The target is an Arm DNA-binding domain-containing protein from Methylococcaceae, possibly just one domain of it: MYLLVNPNGSKYFRLKYRFGGKEKVLALGVYPETSLKQARDKRDAARKQLADGIDPSITRKIEKAGSIENSFKAIAEDFLLTKQNEWSASHHRHMKECFERDVYPWIGNRPLKELSAVEVLTTLRRITARGAIETAARTKQFIGQAILGTVSPQDAQKGT

The starting design is a 63-residue minibinder: SEMARNLREIIRALEEEERRGGLSREELQMVRTMKSFFEYALELVEIRDAIMEAMRRLGIPHQ

Computed backbone of the complex, before any changes:
């Protein structure tokens, strides 16, 4: 077991192990929310599973699969956590904000098993409509800034 | 299962939306992200289905 320290100071407990001739890594938790004792307990549980011929990463997926009866939002929050190491911090924050602003108000409370393709596409089309309005507003603001940027100090008295 | 079939239908609809074209960069990013989310959910459902099948074969009642 080791502690991975990221450049931003966040710290992860990890277990490096071998299974089926392949080297693998199991996440044990985030310091300090996961204590050293809790991380050691998870390590020992994972080592027992390995001794029994069970891949601890499969047990982790089984535990997550038990939550699939939850709402769209509950599963989406877990999905966004899985993307923390794949996406940049700024991209992750942007996507999380988009989900909170544009997705959860419409389908966040829907049980995942009840969600239809029509509901998903309708939600995406609402985002498209909002994006078009926001783009038009940004274009209007940019044109205004360009006009102000071309006005010399001598011309500052002119009205627009 | 019915949930897995439903998730595949959603993924297929998102793939068709991507294939049609005419989406802005932001719109395409959101379509692709939603597709990735439903693929994640499908994996979880497939694991659940496999567990339920294993329990049925062993005669263990499922809650």
């Amino acid at each position: 077991m080791y502690l991975l320290v990221n450049p931003n100071g966040s710290k992860y407990f990890r277990l490096k192990y071998r299974f089926g001739g392949k080297e693998k890594v199991l996440a044990l938790g985030v310091y300090p929310e996961t204590s050293l004792k809790q991380a050691r307990d998870k390590r020992d549980a994972a080592r027992k599973q390995l001794a029994d011929g069970i891949d601890p990463s499969i047990t982790r997926k089984i535990e997550k699969a038990g939550s699939i009866e939850n709402s769209f939002k509950a599963i989406a929050e877990d999905f966004l956590l899985t993307k923390q190491n794949e996406w940049s911090a700024s991209h992750h924050r942007h996507m999380k904000e988009c989900f909170e602003r544009d997705v959860y108000p419409w389908i966040g409370n829907r049980p995942l098993k009840e969600l239809s393709a029509v509901e998903v596409l309708t939600t995406l089309r609402r985002i498209t409509a909002r994006g078009a309005i926001e783009t038009a507003a940004r274009t209007k603001q940019f044109i205004g800034q360009a006009i102000l940027g071309t006005v010399s100090p001598q011309d500052a008295q002119k009205g627009t | 299962s019915e949930m897995a079939r439903n998730l595949r239908e959603i993924i297929r609809a998102l793939e068709e939306e991507e294939r049609r074209g005419g989406l802005s960069r932001e719109e395409l990013q959101m379509v692709r992200t939603m597709k990735s989310f439903f693929e994640y959910a499908l994996e979880l459902v497939e694991i659940r289905d496999a567990i339920m099948e294993a329990m049925r074969r062993l005669g263990i009642p499922h809650q």

The site is mostly helical. The binder's second helix runs from target Thr128, across a nonpolar surface around Phe72, Phe79 and Phe99, to Lys61 and Ile62. Its first helix lies along target Lys113 to Arg125. Nothing here is measured in a lab: the structures are computed, and so is every outcome. Each round alters the baseline, the best design so far.

Round 1 changes leucine 14 to lysine, glutamate 17 to aspartate and phenylalanine 38 to isoleucine. On the target, Leu14 grazes Val120, Leu121 and Leu124, Glu17 pairs with Arg125, and Phe38 rests on Phe72, Leu115 and Val120. The prediction suggests far poorer binding. The variant cannot be placed reliably, so its contacts are unknown. A charge beside nonpolar residues, a shorter acid and a lost ring could each contribute.

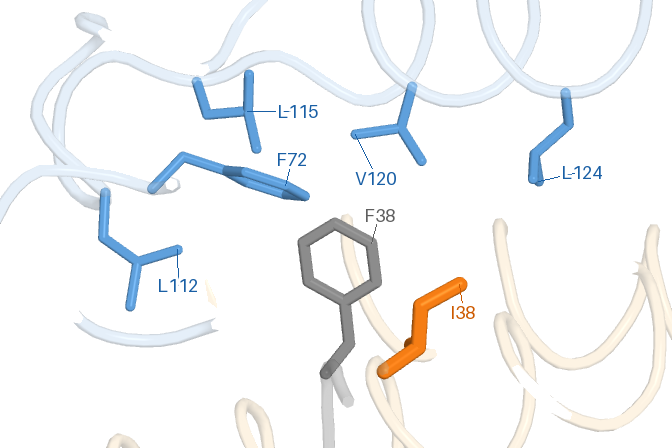
Phenylalanine 38 to isoleucine near target Phe72, Leu115 and Val120, with the old side chain gray, the new one orange and target residues blue. Here and below, any dashes link polar atoms that lie close in one sampled model; a bond that most other predictions lack is treated as absent in the text.

Round 2 changes proline 61 to serine, in a binder loop with no lasting target contact. The variant is predicted to perform on par with the baseline. Serine makes no lasting contact either, which probably explains the tolerance.

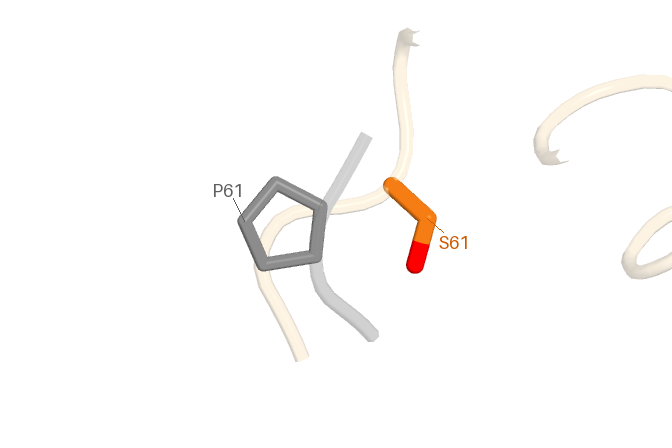
Proline 61 to serine, with no target residue close enough to draw.

Round 3 changes isoleucine 10 to alanine, leucine 14 to alanine and glutamate 26 to leucine. Ile10 covers target Ser116, Ala117 and Val120, while Leu14 grazes the patch around Leu121 and Glu26 brushes His94. Following these substitutions, the target is expected to be bound far less well. Ala10 keeps only Val120, and the hydrogen bond from binder Asn6 to the target's Leu115 backbone disappears. Thinner packing along the first helix is a likely cause.

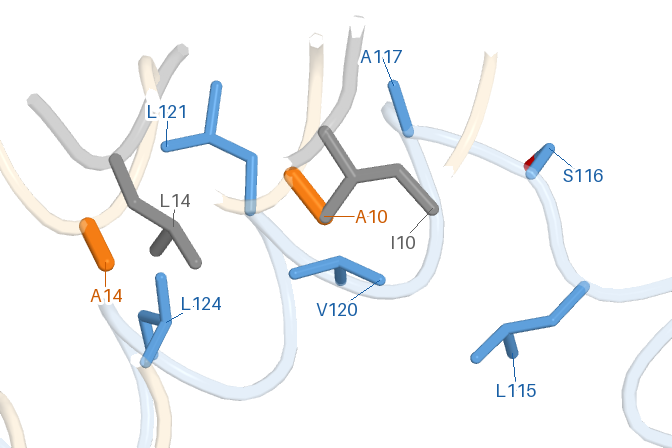
Isoleucine 10 and leucine 14 to alanine, near target Ala117, Val120 and Leu124.

Round 4 changes alanine 13 to valine, serine 36 to asparagine and tyrosine 40 to glutamine. On the target, Ala13 skims Ala117 and Leu121, Ser36 meets Phe79, and Tyr40 lies against Ile75, Phe79 and Thr82 while hydrogen-bonding to Asp78. This variant is predicted to bind less tightly. Val13 gains packing on Leu121 and Asn36 bonds to Lys83, but Gln40 retains only Phe79. Losing the broad tyrosine ring may outweigh those gains.

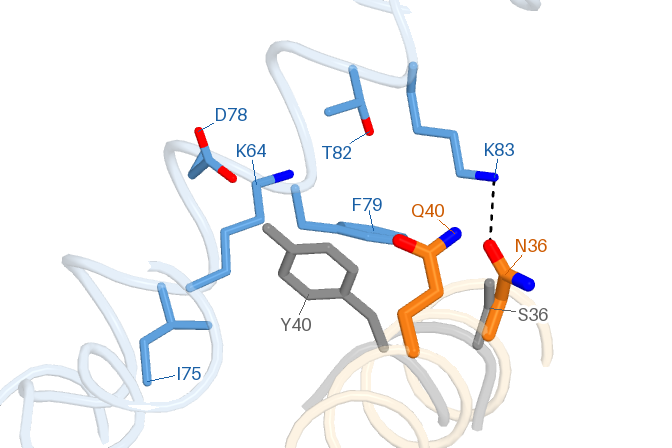
Tyrosine 40 to glutamine and serine 36 to asparagine, near target Asp78, Phe79 and Lys83.

Round 5 changes isoleucine 10 to tyrosine, glutamate 26 to tyrosine and leucine 44 to valine. Ile10 sits on target Ser116, Ala117 and Val120, Glu26 near His94, and Leu44 on Lys64, Ala65 and Ile68. The computed verdict is weakened binding. Both tyrosines add packing and hydrogen bonds, but Val44 leaves Ile68, and the binder loses its Asn6 backbone bond and Glu17 salt bridge. The new rings may disturb how the helices sit.

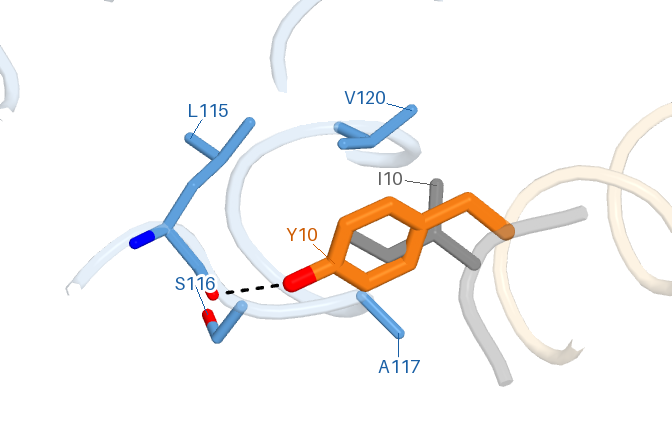
Isoleucine 10 to tyrosine beside target Leu115, Ser116, Ala117 and Val120.

Round 6 changes glutamate 27 to lysine, serine 36 to valine and arginine 48 to asparagine. These residues respectively hydrogen-bond to target Thr128, touch Phe79, and pair with Glu69 while resting on Ile68. Modelling suggests poorer binding. Val36 keeps Phe79, but Lys27 trades Thr128 for Leu124, and neutral Asn48 cannot form the salt bridge. Binder Glu17 also parts from Arg125, so lost polar pairings may be responsible.

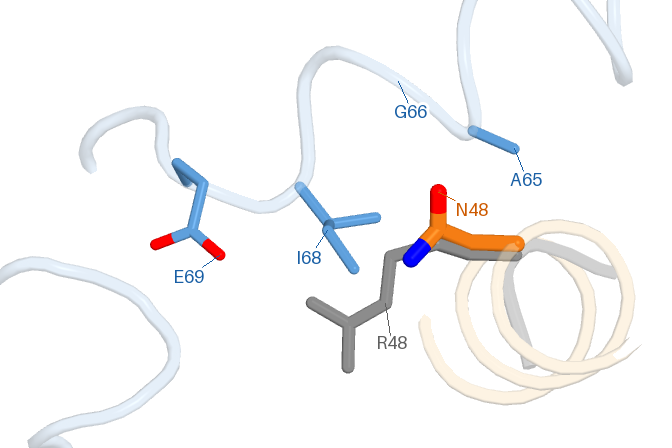
Arginine 48 to asparagine near target Ala65, Ile68 and Glu69.

Round 7 changes phenylalanine 37 to tryptophan, tyrosine 40 to asparagine and isoleucine 47 to tyrosine. Phe37 nestles among target Phe72, Ile75, Ala76, Phe79 and Leu112, Tyr40 lies beside it on Phe79, and Ile47 meets Lys61, Ile62 and Ala65. Against the target, the variant performs far worse in the prediction. The binder shifts, taking Trp37 to target Lys140, Ile143 and Gly144 and leaving the other two with little or no contact. Perhaps tryptophan overfills the original pocket, though it is never tested alone.

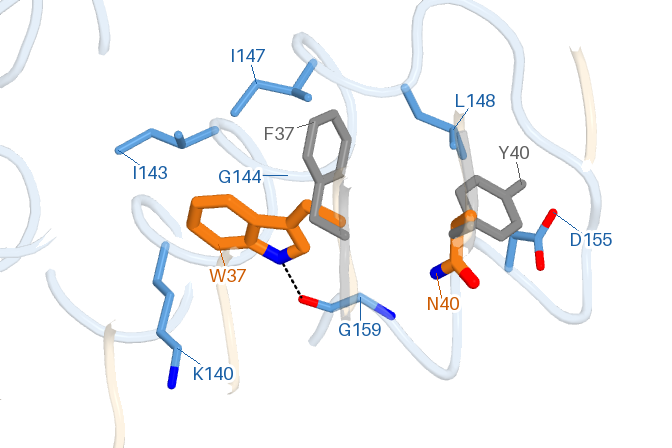
Phenylalanine 37 to tryptophan and tyrosine 40 to asparagine near target Ile143 and Leu148, with the old binder laid onto the new pose.

Round 8 changes leucine 14 to proline, phenylalanine 38 to tyrosine and arginine 48 to glutamine. Leu14 lightly meets target Leu121 and its neighbours, Phe38 rests on Phe72, Leu115 and Val120, and Arg48 pairs with Glu69. After these changes, much weaker binding is expected. No dependable pose emerges. Proline tends to break helices, a hydroxyl suits nonpolar surroundings poorly, and glutamine lacks arginine's charge, so any could be at fault.

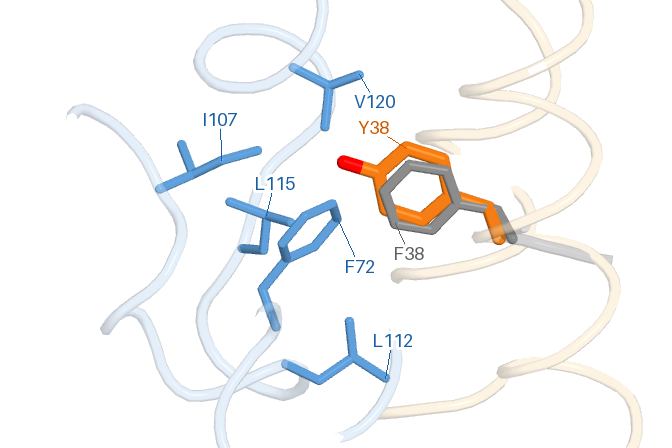
Phenylalanine 38 to tyrosine near target Phe72, Leu115 and Val120, with the variant laid onto the earlier pose.

Round 9 changes alanine 41 to leucine, where the binder's methyl group just reaches target Ile68 and Leu112. Taken alone, this substitution is predicted to loosen binding greatly. Leu41 presses on Leu112, and binder Met30 gains Val103. These contacts do not explain the drop, although the helix may need to lie close to the target here.

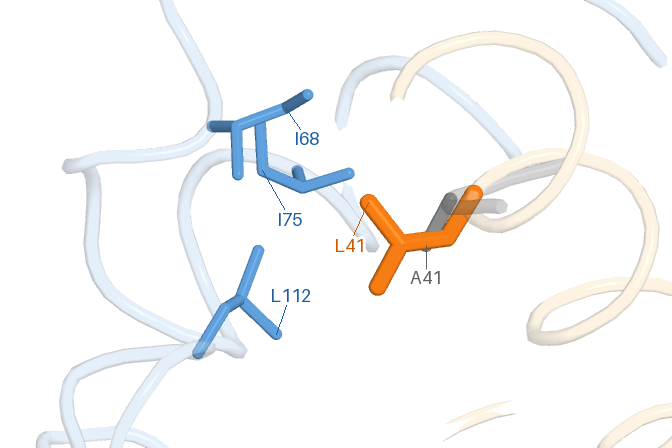
Alanine 41 to leucine among target Ile68, Ile75 and Leu112.

Round 10 changes glutamate 26 to aspartate, serine 36 to alanine and isoleucine 51 to phenylalanine, at positions touching target His94 (faintly), Phe79 and Ile62. The computed call is essentially unchanged binding. Ala36 keeps Phe79, while Asp26 and Phe51 hold no lasting contact, suggesting that the lost contacts matter little.

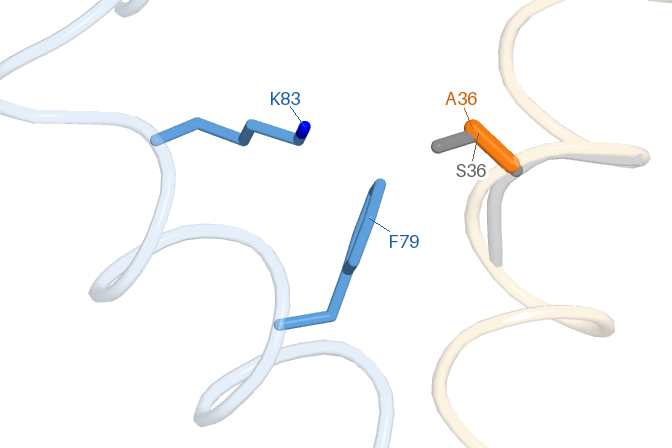
Serine 36 to alanine beside target Phe79 and Lys83.

Round 11 changes leucine 44 to alanine, where the binder leans on target Lys64, Ala65 and Ile68. The prediction suggests about the same binding. Ala44 retains only Lys64, so leucine's bulk appears dispensable. The starting design remains the baseline.

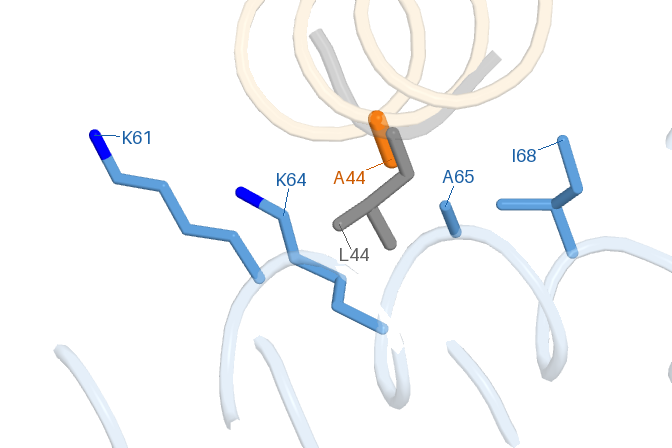
Leucine 44 to alanine near target Lys64, Ala65 and Ile68.

Round 12 changes glycine 21 to proline, valine 45 to alanine and leucine 58 to arginine. Only Val45 steadily touches the target, at Ile68. The variant is predicted to outperform the baseline and replaces it. Ala45 hardly reaches Ile68, binder Leu14 settles onto Val120, and Met34 moves from Phe99 to Val103. Proline might stiffen the loop between the helices, or alanine let the second helix seat better, but the contacts single out no cause.

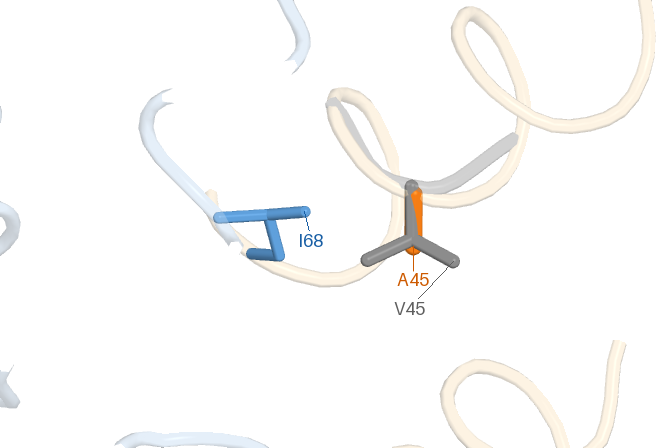
Valine 45 to alanine beside target Ile68, with the old binder laid onto the new pose.

Round 13 changes glutamate 9 to aspartate, alanine 41 to glycine and leucine 44 to glutamate. In this baseline all touch lightly: Glu9 at target Ala117, Ala41 at Ile68 and Leu112, and Leu44 at Ala65 and Ile68. Following the substitutions, the target is expected to be bound less well. Glu44 puts a charge against nonpolar Ile68, and glycine and aspartate both support helices poorly. Either effect could account for the loss.

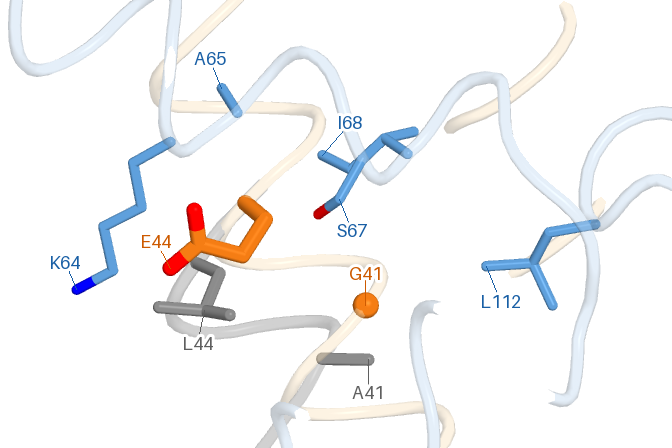
Leucine 44 to glutamate and alanine 41 to glycine, near target Ile68 and Leu112.

Round 14 changes glutamate 27 to tyrosine, where the acid touches and hydrogen-bonds to target Thr128. By itself, the substitution is predicted to tighten binding, and it joins the baseline. Tyr27 spreads over Leu124, Arg125, Ile127 and Thr128, and binder Met30 gains Cys98. A ring fitted to this partly nonpolar patch seems worth more than the hydrogen bond.

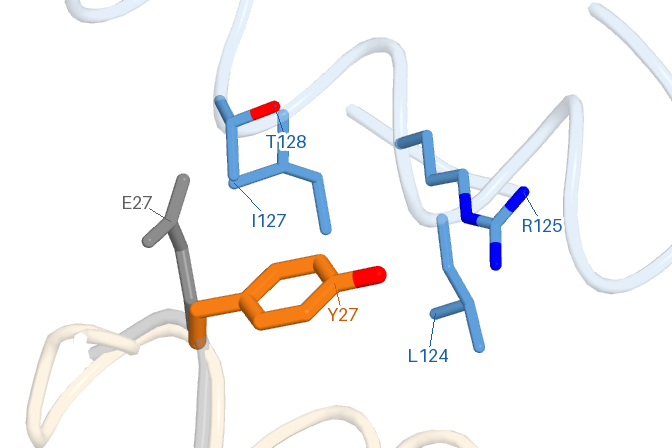
Glutamate 27 to tyrosine against target Leu124, Arg125, Ile127 and Thr128.

Round 15 changes serine 36 to alanine, this time alone, beside target Phe79. Computed binding stays about level. Alanine keeps the contact, so the hydroxyl appears unnecessary.

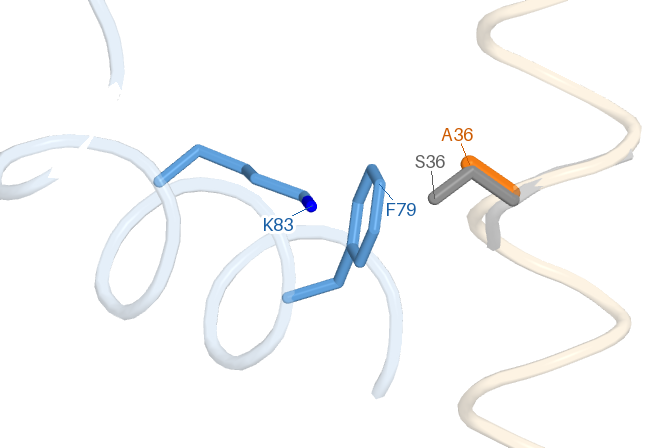
Serine 36 to alanine near target Phe79 and Lys83.

Round 16 changes tyrosine 27 to tryptophan, on the patch formed by target Leu124, Arg125, Ile127 and Thr128. Modelling suggests poorer binding. Trp27 misses Ile127, while binder Leu14 loses Val120 and Met30 loses Phe99. The larger ring probably fits less well and unsettles nearby packing.

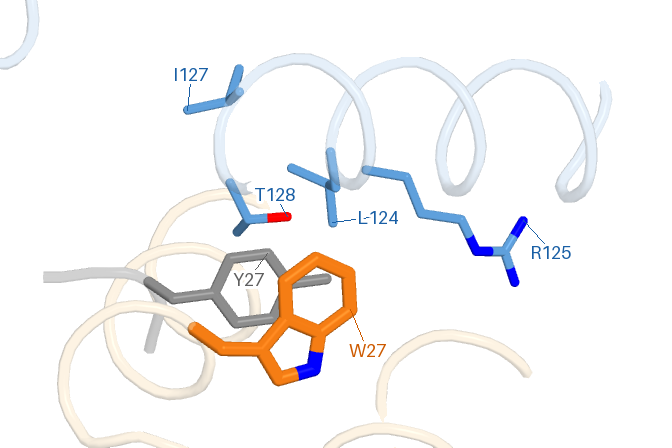
Tyrosine 27 to tryptophan against target Leu124, Arg125, Ile127 and Thr128.

Round 17 changes arginine 25 to proline, serine 36 to alanine and glutamate 43 to arginine. Arg25 has no regular partner, Ser36 touches target Phe79, and Glu43 pairs with Lys61. The variant is predicted to match the baseline. Ala36 keeps Phe79 but Arg43 abandons Lys61, implying that this salt bridge contributes little.

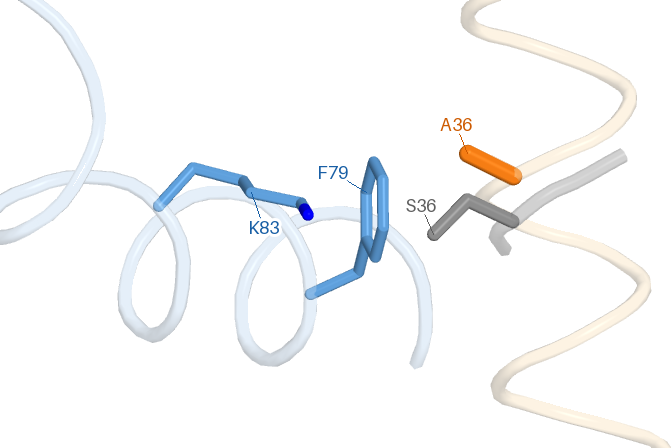
Serine 36 to alanine, with target Phe79 and Lys83 drawn.

Round 18 isolates arginine 25 to proline, at a position without steady target contact. The target is expected to be bound about as well as before. Pro25 also stays clear, and it probably escapes a penalty because proline is tolerated near the start of a helix.

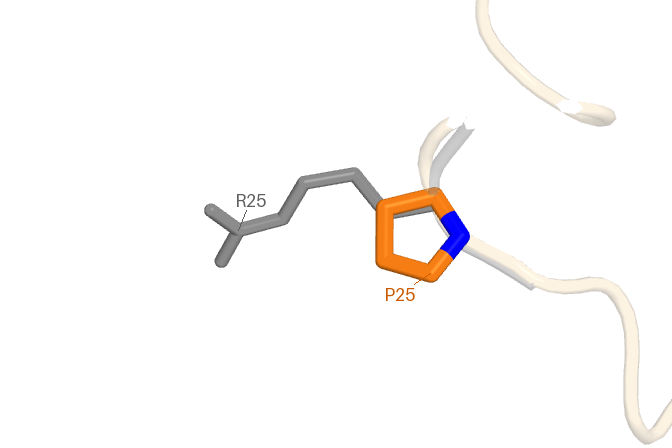
Arginine 25 to proline, with no target residue within drawing range.

Round 19 changes glutamate 26 to tryptophan, glutamine 29 to serine and alanine 41 to phenylalanine. Glu26 now has no steady partner, Gln29 lies on target His91 and Met95, and Ala41 skims Ile68 and Leu112. This variant is predicted to bind less tightly. Trp26 gains His94 and Cys98 and Phe41 meets Leu112, but Ser29 scarcely reaches its partners and binder Arg48 loses Glu69. Bulk at 41 may again interfere, although the other substitutions cloud the comparison.

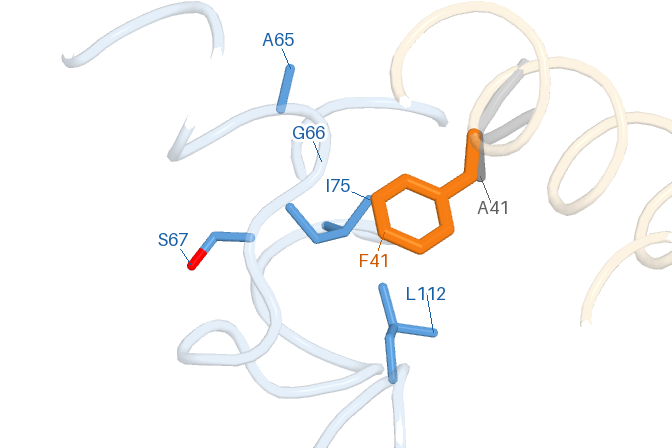
Alanine 41 to phenylalanine near target Ala65, Ile75 and Leu112, with the old binder laid onto the new pose.

The best design comes from round 14 and carries Pro21, Tyr27, Ala45 and Arg58. Its interface is confidently modelled, and it is predicted to bind better than the start: SEMARNLREIIRALEEEERRPGLSREYLQMVRTMKSFFEYALELAEIRDAIMEAMRRRGIPHQ

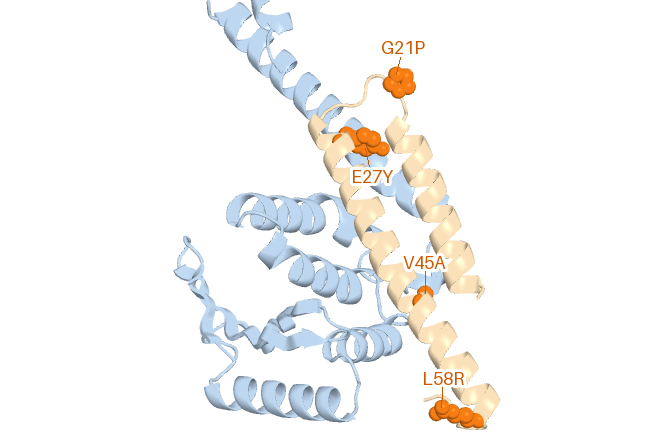
The final complex, with the target pale blue, the binder pale orange and side chains that differ from the start as orange spheres.

For this target, the predictions favor a well-fitted nonpolar core: binder Phe37 and Phe38 around target Phe72, Tyr40 on Phe79, and Ile10 and Leu14 on Val120. These were only changed in combination, so their individual shares are uncertain. Binder Met30, Thr33 and Met34 extend the core but are untested. Single substitutions speak more clearly, favoring tyrosine over glutamate or tryptophan at 27 and alanine over leucine at 41.

The predictions also lean toward keeping binder Asn6 on the Leu115 backbone, and Glu17 and Arg48 paired with target Arg125 and Glu69. Binder positions 25, 43, 51 and 61 tolerate the changes tried, and alanine serves at 36 and 44. The things to avoid are bulk at 41 and, more tentatively, resizing the core side chains, placing charge against nonpolar surface, and putting proline or glycine in mid-helix.